Fitting an antibody to a mycobacterial DUF4242 protein

The surface this antibody covers is mostly helical, with a neighboring loop and strand, and mixes charged side chains with small hydrophobic patches. It belongs to a DUF4242 domain-containing protein from Mycobacteriaceae. Every structure here is a model, and every outcome is predicted from those models rather than measured.

Target: MLTADAPSSCCLAEWYLPDLTDELIDIYVARLVTASAAMRAEGADVHLMLTVAVPGDEVLYGVFDGCDPETVERTCERAGLTPERLSGKVGTRILHASESP

Starting antibody Fv: VH: EVQLLESGGGLVQPGGSLRLSCAASGFTFSNYSMSWVRQAPGKGLEWVSSIIKLTGSTYYADSVKGRFTISRDNSKNTLYLQMNSLRAEDTAVYYCARGQGGGLSSGDSDPVWGQGTTVTVSS VL: QAVLTQPASLSASPGASASLTCTLRSGLNVGDYIIYWYQQKPGSPPQYLLRYDFLGYKQQGSGVPSRFSGSKDASANAGILLISGLQSEDEADYYCMIDYKSNWVFGGGTKLTVL

Co-folded model of the target and the binder:
Amino acid sequence: MLTADAPSSCCLAEWYLPDLTDELIDIYVARLVTASAAMRAEGADVHLMLTVAVPGDEVLYGVFDGCDPETVERTCERAGLTPERLSGKVGTRILHASESP
Amino acid sequence: EVQLLESGGGLVQPGGSLRLSCAASGFTFSNYSMSWVRQAPGKGLEWVSSIIKLTGSTYYADSVKGRFTISRDNSKNTLYLQMNSLRAEDTAVYYCARGQGGGLSSGDSDPVWGQGTTVTVSS
Amino acid sequence: QAVLTQPASLSASPGASASLTCTLRSGLNVGDYIIYWYQQKPGSPPQYLLRYDFLGYKQQGSGVPSRFSGSKDASANAGILLISGLQSEDEADYYCMIDYKSNWVFGGGTKLTVL
Repeated sequence: MLTADAPSSCCLAEWYLPDLTDELIDIYVARLVTASAAMRAEGADVHLMLTVAVPGDEVLYGVFDGCDPETVERTCERAGLTPERLSGKVGTRILHASESP
Repeated sequence: EVQLLESGGGLVQPGGSLRLSCAASGFTFSNYSMSWVRQAPGKGLEWVSSIIKLTGSTYYADSVKGRFTISRDNSKNTLYLQMNSLRAEDTAVYYCARGQGGGLSSGDSDPVWGQGTTVTVSS
Repeated sequence: QAVLTQPASLSASPGASASLTCTLRSGLNVGDYIIYWYQQKPGSPPQYLLRYDFLGYKQQGSGVPSRFSGSKDASANAGILLISGLQSEDEADYYCMIDYKSNWVFGGGTKLTVL
């Protein structure tokens, strides 16, 4: 039986990043993770939940918990990665096929 | 070629107002967050204000909050700074700055600064 | 306490190296911030040099010579701008900057003299 985490309201950021390689994806994700942690240490409510890279389209997507688009965009600016598009109130469903012990 | 050309500086009395403009060219203006940074004579750089590209959120240094207003007009490729209730300590060269873009090695991603416009506040 | 501290001045000979420090105050960790470096020559606006993240990736500004490099010194809680093979045109003011609490925070700047 598949179970899903509860639906959540998130922000979806989209970056167009030419010549996107696995190495660059790791760099950009690390920047976003570090910027999010620094923002939280300063009192913000922002968490990077997942990223999706589509190298063939030269696009990176990031899903952030915390549906305040201003805080998310500020986090991206902190990371030196200004998004091309930012959508608020994005619903997510994460499905798990495995069973807990 | 990326260019930022500030204008609107001048001599003004304390308590007066000025509006600075920054005309942008050579890049897609709406794709970048923009900032104002100032430098008092013989002093270092001081960030003044930023406007963020997608949400349009504005941020201000404590020293100018409530007196200065940053805005932009994407149809005119122009950034503005409305400065009210000016004080002697606002005397500085005011620089327009484009924020960095994405990517690691693109010249189009580098921060860019204008030449500055001088504001002098004295009686 | 200032968020970023830079020495006011530094002198070095042509052909030598200069190491410019940008120290974060107690309570901040240099590993958590991208460090931006700018050069300003007299009568001119600042120019972007490079930035350096916690993974050691440097993003060099367009046209900035490779003799400019960056690093972080975790034990000193500092960003470092290294200028090797100093030339007379490297004489300038150098500023570091971080993004902290929704502000751009600049260091006070270091005046580099090439003698």

Numbering is sequential along each chain. Antibody residues are marked heavy-chain or light-chain, and unmarked residues are the target's. Initially, CDR-H2 lies against Glu73 and the stretch from Thr82 to Leu86, CDR-L2 meets the helix around Arg31, and CDR-L3 reaches Glu42, Arg74 and Arg78. Each mutant is built on, and compared with, the best design so far, called the incumbent.

What happens with heavy-chain L54Y plus light-chain F54Q and Y100D? The mutant is far inferior by the score and is dropped. In the incumbent, heavy-chain Leu54 rests against Glu73 and Pro83 through Leu86, light-chain Phe54 against Ala30 and Thr34, and light-chain Tyr100 against Glu42. Added bulk or polarity could disturb these contacts, but the mutant cannot be placed reliably, so the cause is uncertain.

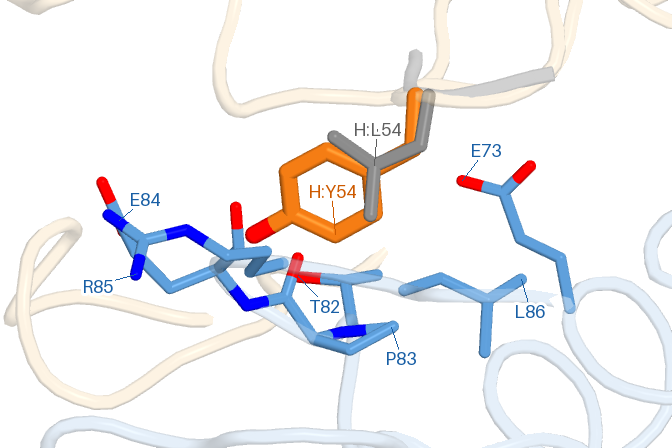
Heavy-chain L54Y is laid onto the earlier pose, with the old side chain gray, the new one orange, and target Glu73 and Thr82 through Leu86 blue. In every panel, a dashed line is a polar contact in that particular model; the text follows the consensus of the predictions, so the two can differ.

How do heavy-chain N31Y and G56R fare with light-chain F54I? Predicted binding is about unchanged, and the incumbent stays. Neither heavy-chain position engages the target much, before or after. Light-chain Ile54 keeps Thr34 and trades Ala30 for Arg31, Ala35 and Arg78, suggesting that this patch does not require an aromatic ring.

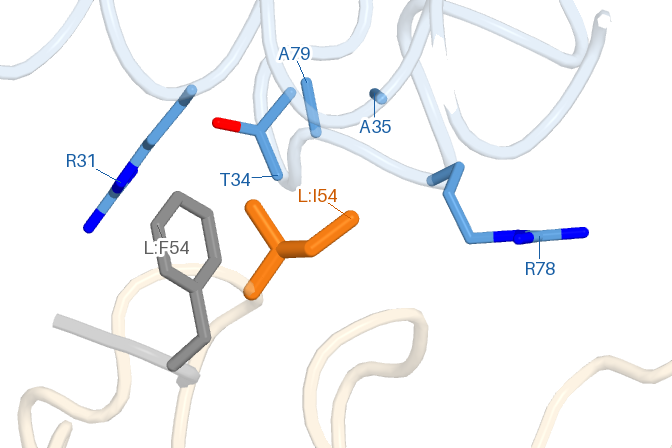
Light-chain F54I appears near Arg31, Thr34, Ala35 and Arg78, with the old binder laid onto the new pose.

What about light-chain F54L and Y100H? The pair is predicted to bind more weakly and is discarded. It alters the side chains that meet Ala30, Thr34 and Glu42, but without a dependable model of the complex, neither substitution can be singled out.

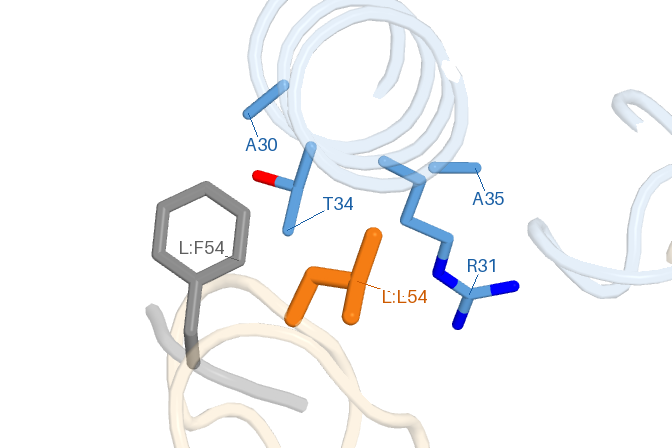
Light-chain F54L is overlaid on the earlier pose beside Ala30, Arg31, Thr34 and Ala35.

Where do heavy-chain I52L and G103N lead? This mutant is superior by the score and becomes the incumbent. Heavy-chain Leu52 keeps Glu73 and Glu77 and adds Arg74, perhaps because leucine branches farther from the backbone. Heavy-chain Asn103 only grazes Tyr16, Pro18 and Glu84, where glycine had no lasting contact. Either substitution could be responsible.

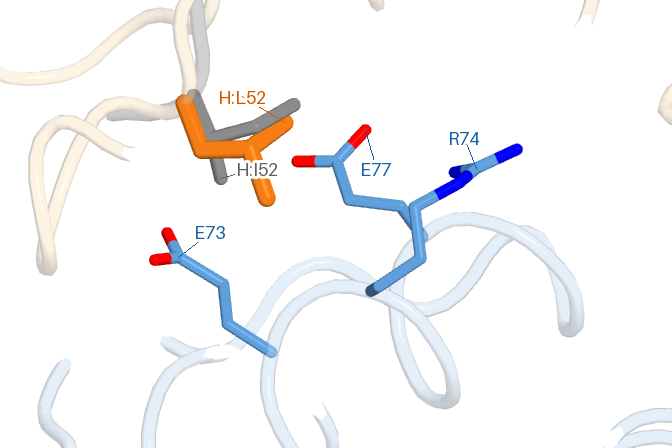
Heavy-chain I52L is shown with Glu73, Arg74 and Glu77.

What is the effect of light-chain Y57F and D99G? The mutant is predicted to bind much more weakly, so neither is kept. Light-chain Phe57 still meets Ile27, whereas light-chain Gly99 gives up nearly all the aspartate's contact with Arg78. Losing an acid beside an arginine, and loosening the loop, seems the likelier cause.

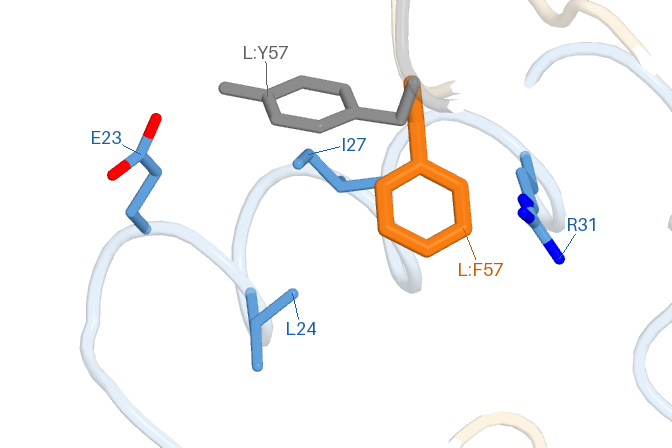
Light-chain Y57F is shown with Glu23, Leu24, Ile27 and Arg31.

How does heavy-chain Q100G do alongside light-chain S102D and N103Q? Predicted binding tightens, and all three are carried forward. Light-chain Asp102 forms a salt bridge with Arg74, which serine only brushed, while light-chain Gln103 just reaches that arginine. Heavy-chain Gly100 loses a backbone hydrogen bond to Thr82. The new charge pair is a plausible benefit, though heavy-chain Leu104 also gains contacts with Leu24 and Tyr28.

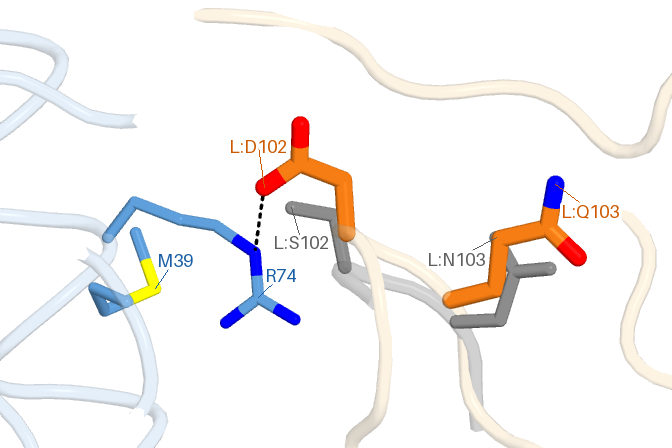
Light-chain S102D and N103Q appear beside Met39 and Arg74.

What follows from heavy-chain S57V and light-chain I34Y? The result is inferior by the score, and the incumbent stands. Heavy-chain Val57 still touches Glu70 but lacks the hydroxyl that bonded to it. Light-chain Tyr34 keeps Ala79 and adds Gly80 and a hydrogen bond to Arg31, yet heavy-chain Leu104 leaves Leu24 and Tyr28. The losses apparently outweigh the gains.

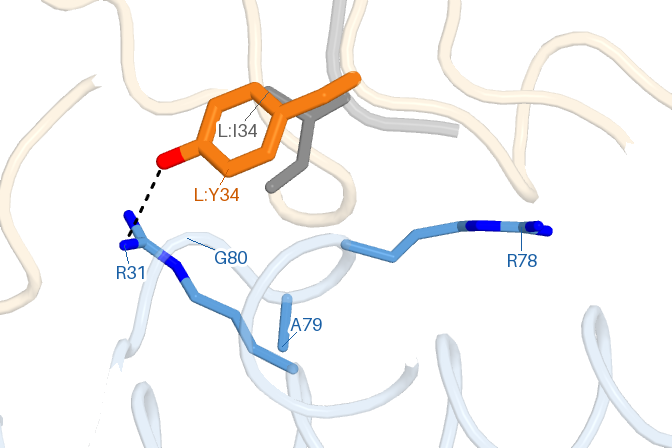
Light-chain I34Y is drawn with Arg31, Arg78, Ala79 and Gly80.

What if heavy-chain K53R and G100R accompany light-chain D102S? Much weaker binding is predicted, and the mutant is rejected. Heavy-chain Arg53 keeps most of lysine's contacts but loses a hydrogen bond to Thr82, and heavy-chain Arg100 hardly meets the target. Light-chain Ser102 replaces the Arg74 salt bridge with a hydrogen bond. Removing an acid and adding positive charge may both suit this arginine-rich surface poorly.

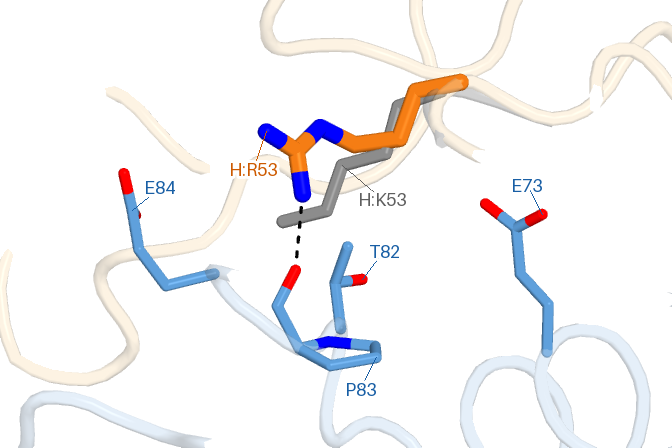
Heavy-chain K53R is drawn with Glu73, Thr82, Pro83 and Glu84.

How do light-chain Y33R and D99Q compare? They are inferior by the score and are left behind. Light-chain Arg33 turns a hydrogen bond with Glu42 into a salt bridge, but brings its charge close to Arg78. Light-chain Gln99 still holds Arg78, yet cannot form the aspartate's salt bridges to Arg74 and Arg78. Again, a poorer charge match is a reasonable explanation.

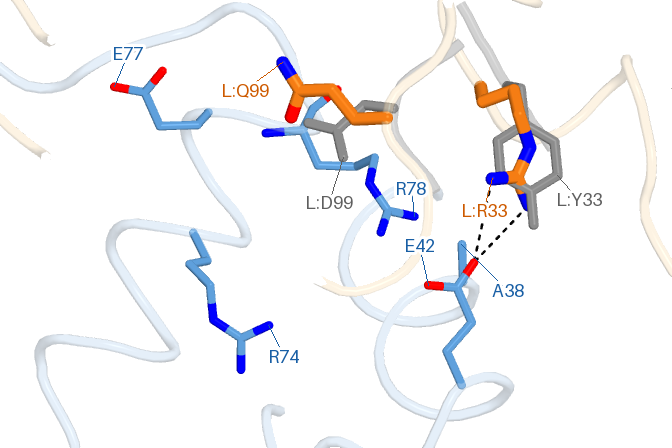
Light-chain D99Q and Y33R appear with Glu42, Arg74, Glu77 and Arg78.

What comes of heavy-chain L52G with light-chain R51N and Y57R? This mutant is predicted to bind more weakly, leaving the incumbent in place. Heavy-chain Gly52 has no side chain to replace leucine's packing against Glu73, Arg74 and Glu77. Light-chain Asn51 removes a positive charge near Arg31, and light-chain Arg57 keeps the Ile27 contact. The lost packing may cost more than any relieved repulsion returns.

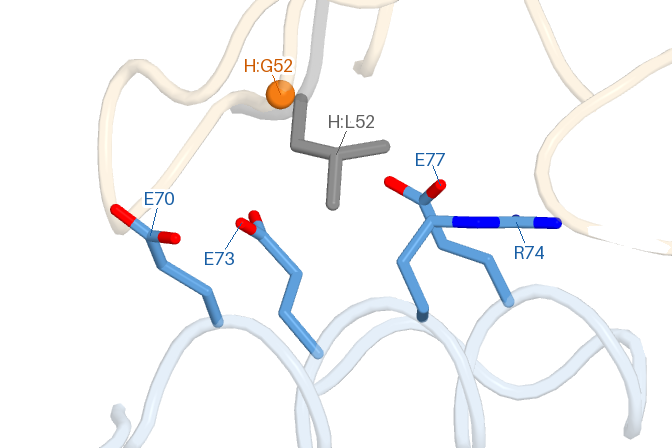
Heavy-chain L52G is shown beside Glu70, Glu73, Arg74 and Glu77.

And heavy-chain L52H and G102S with light-chain D99Y? The combination is far inferior by the score and is dropped. No trustworthy pose emerges, so only the old contacts offer clues. Heavy-chain Leu52 lay against the Glu73 helix, heavy-chain Gly102 skimmed Gly80 through Thr82, and light-chain Asp99 paired with Arg74 and Arg78. Crowding or lost charge could explain the result.

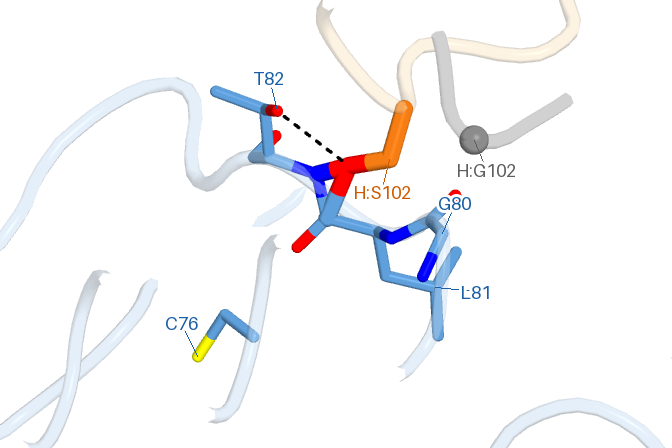
Heavy-chain G102S is shown beside Cys76, Gly80, Leu81 and Thr82.

What do heavy-chain G99D and S105D do together with light-chain F54L? The mutant is predicted to bind more tightly and takes over as incumbent. Heavy-chain Asp105 forms a salt bridge with Arg31, where serine only grazed Pro18. Nearby, heavy-chain Gly102 gains a backbone hydrogen bond with Thr82, and heavy-chain Asn103 bonds to Tyr28. Light-chain Leu54 adds Ala35 to its Thr34 contact. Heavy-chain Asp99, replacing an unengaged glycine, sits near the like-charged Glu77, so the gain need not reflect all three substitutions.

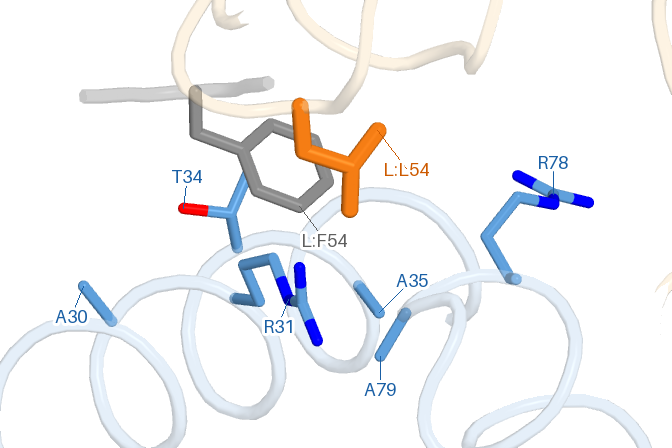
Light-chain F54L appears among Arg31, Thr34, Ala35, Arg78 and Ala79.

How does heavy-chain K53F fare with light-chain I34L and D99E? Predicted binding weakens, and none is retained. Heavy-chain Phe53 preserves the contacts with Glu73 and Thr82, and light-chain position 34 stays marginal. Light-chain Glu99 loses the Arg74 salt bridge and the backbone bond to Arg78, and approaches Glu77. The bridge from heavy-chain Asp105 to Arg31 also disappears, so the damage may be shared among sites.

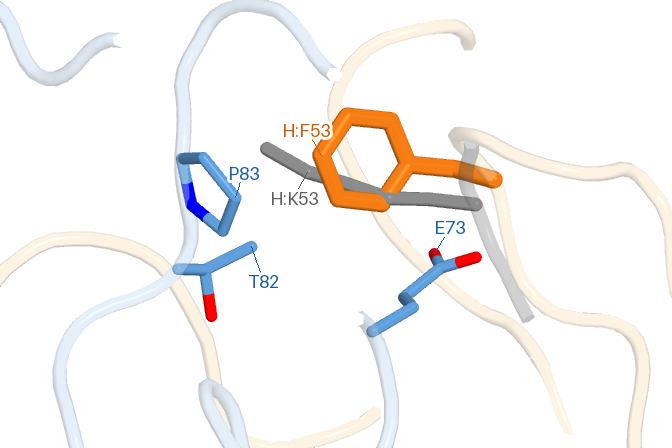
Heavy-chain K53F is drawn beside Glu73, Thr82 and Pro83.

What results from heavy-chain G101H and light-chain D102W? By the score the mutant is inferior, and the incumbent remains. Heavy-chain His101 leans on Glu77, where glycine only brushed Thr82. Light-chain Trp102 spreads over Met39, Thr71 and Arg74 but forfeits the salt bridge. Broader contact seems a poor exchange for that charge pair, although the histidine may also contribute.

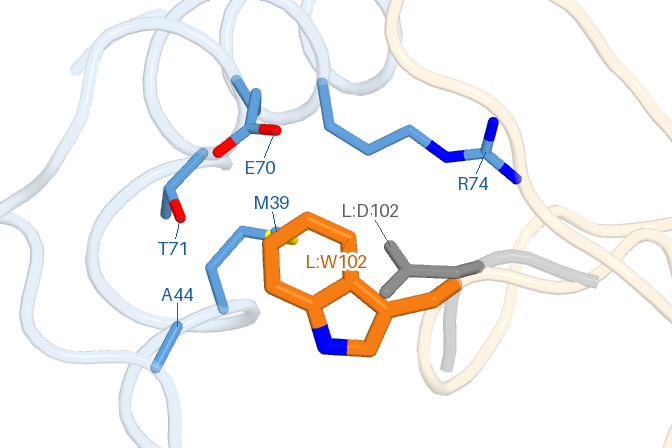
Light-chain D102W is drawn with Met39, Thr71 and Arg74.

Where do light-chain L54I, D99E and Q103D leave the design? It is roughly level by the score, so the incumbent is kept. Light-chain Ile54 retains Thr34 and exchanges Ala35 for Arg31 and Arg78, while light-chain Asp103 loses a faint contact with Arg74. Light-chain Glu99 again gives up the Arg74 bridge and nears Glu77, but keeps its backbone bond to Arg78. Glutamate thus appears tolerable there in some settings.

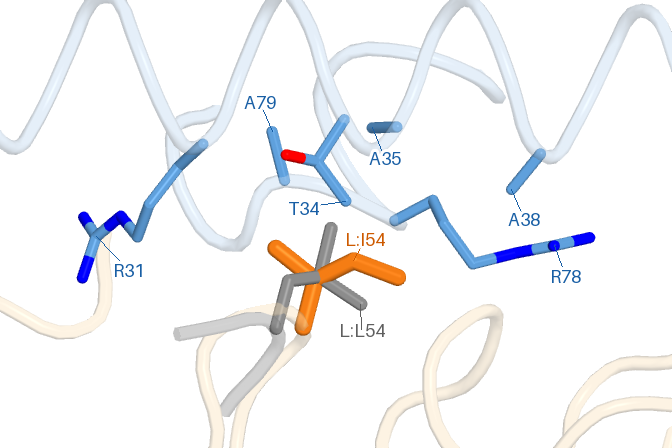
Light-chain L54I appears with Arg31, Thr34, Ala35 and Arg78.

What about heavy-chain Y59L and G100D with light-chain K101G? This mutant is superior by the score and replaces the incumbent. Heavy-chain Leu59 meets Arg74 as tyrosine did, and heavy-chain Asp100 makes no persistent contact, where glycine grazed Thr82. Light-chain Gly101 sheds lysine's packing against Glu42 but keeps the backbone hydrogen bond. These contacts do not explain the gain, though a more negative binder may better complement the target's arginines.

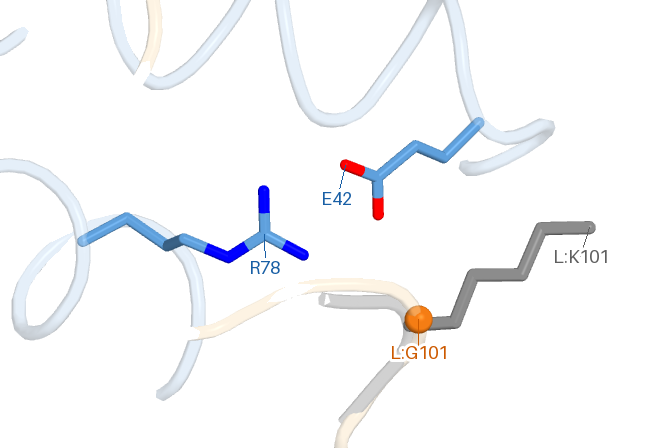
Light-chain K101G is shown with Glu42 and Arg78.

How do heavy-chain S33H and L104H perform with light-chain L54Q? The mutant is predicted to bind far more weakly and is discarded. Heavy-chain His33 touches Glu73, Glu77 and Thr82 but loses serine's hydrogen bond to Glu77. Heavy-chain His104 lets go of Gly80, and CDR-H3 also loses its bonds to Thr82, Tyr28 and Arg31. Light-chain Gln54 keeps Thr34 and trades Arg31 and Ala35 for a bond to the Arg78 backbone. Disruption of CDR-H3 probably matters, though no single cause is isolated.

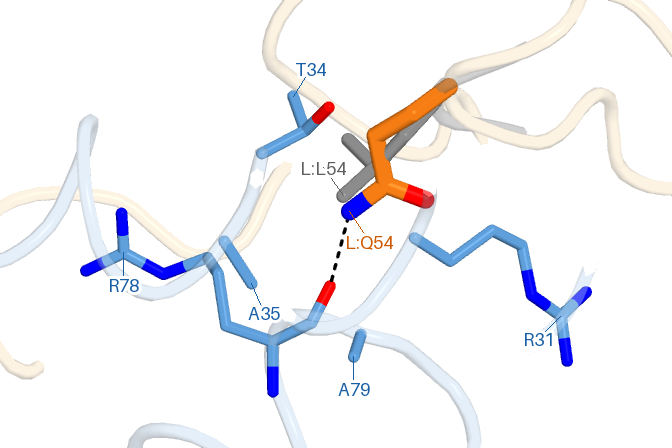
Light-chain L54Q is shown with Arg31, Thr34, Ala35 and Arg78.

The best design overall carries heavy-chain I52L, Y59L, G99D, Q100D (by way of glycine), G103N and S105D, with light-chain F54L, K101G, S102D and N103Q. It is far superior to the start by the score, and its interface is modeled with confidence.

Final design: VH: EVQLLESGGGLVQPGGSLRLSCAASGFTFSNYSMSWVRQAPGKGLEWVSSILKLTGSTLYADSVKGRFTISRDNSKNTLYLQMNSLRAEDTAVYYCARDDGGNLDSGDSDPVWGQGTTVTVSS VL: QAVLTQPASLSASPGASASLTCTLRSGLNVGDYIIYWYQQKPGSPPQYLLRYDLLGYKQQGSGVPSRFSGSKDASANAGILLISGLQSEDEADYYCMIDYGDQWVFGGGTKLTVL

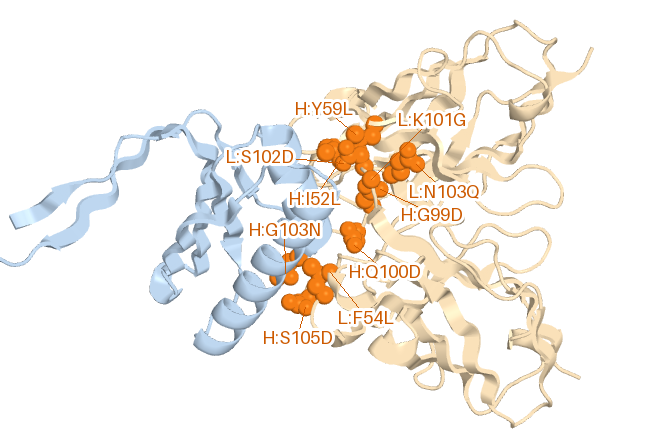
The final complex shows the target in pale blue and the binder in pale orange, with side chains that differ from the start as orange spheres.

What, then, does this target want? The predictions favor acids facing its arginines: light-chain Asp102 at Arg74, light-chain Asp99 at Arg78, and heavy-chain Asp105 with light-chain Asp53 at Arg31. They favor medium-sized hydrophobic side chains against its helices, with heavy-chain Leu52 and Leu54 by Glu73 and leucine or isoleucine at light-chain position 54 by Thr34. Small hydroxyl-bearing residues appear to suit its glutamates, as heavy-chain Ser33 does at Glu77 and heavy-chain Thr55 at Glu73. Backbone hydrogen bonds complete the modeled interface, from heavy-chain Gly102 and Leu104 to the target's Thr82 and Gly80, and from light-chain Gly101 to Glu42.

The predictions disfavor mutants that remove the acid at light-chain position 99 or 102, add positive charge near the target's arginines, put glycine or histidine at heavy-chain position 52, or put glutamine at light-chain position 54. Because the substitutions came in groups, each preference is an inference, but together they point toward matched charges and preserved backbone bonds over larger side chains.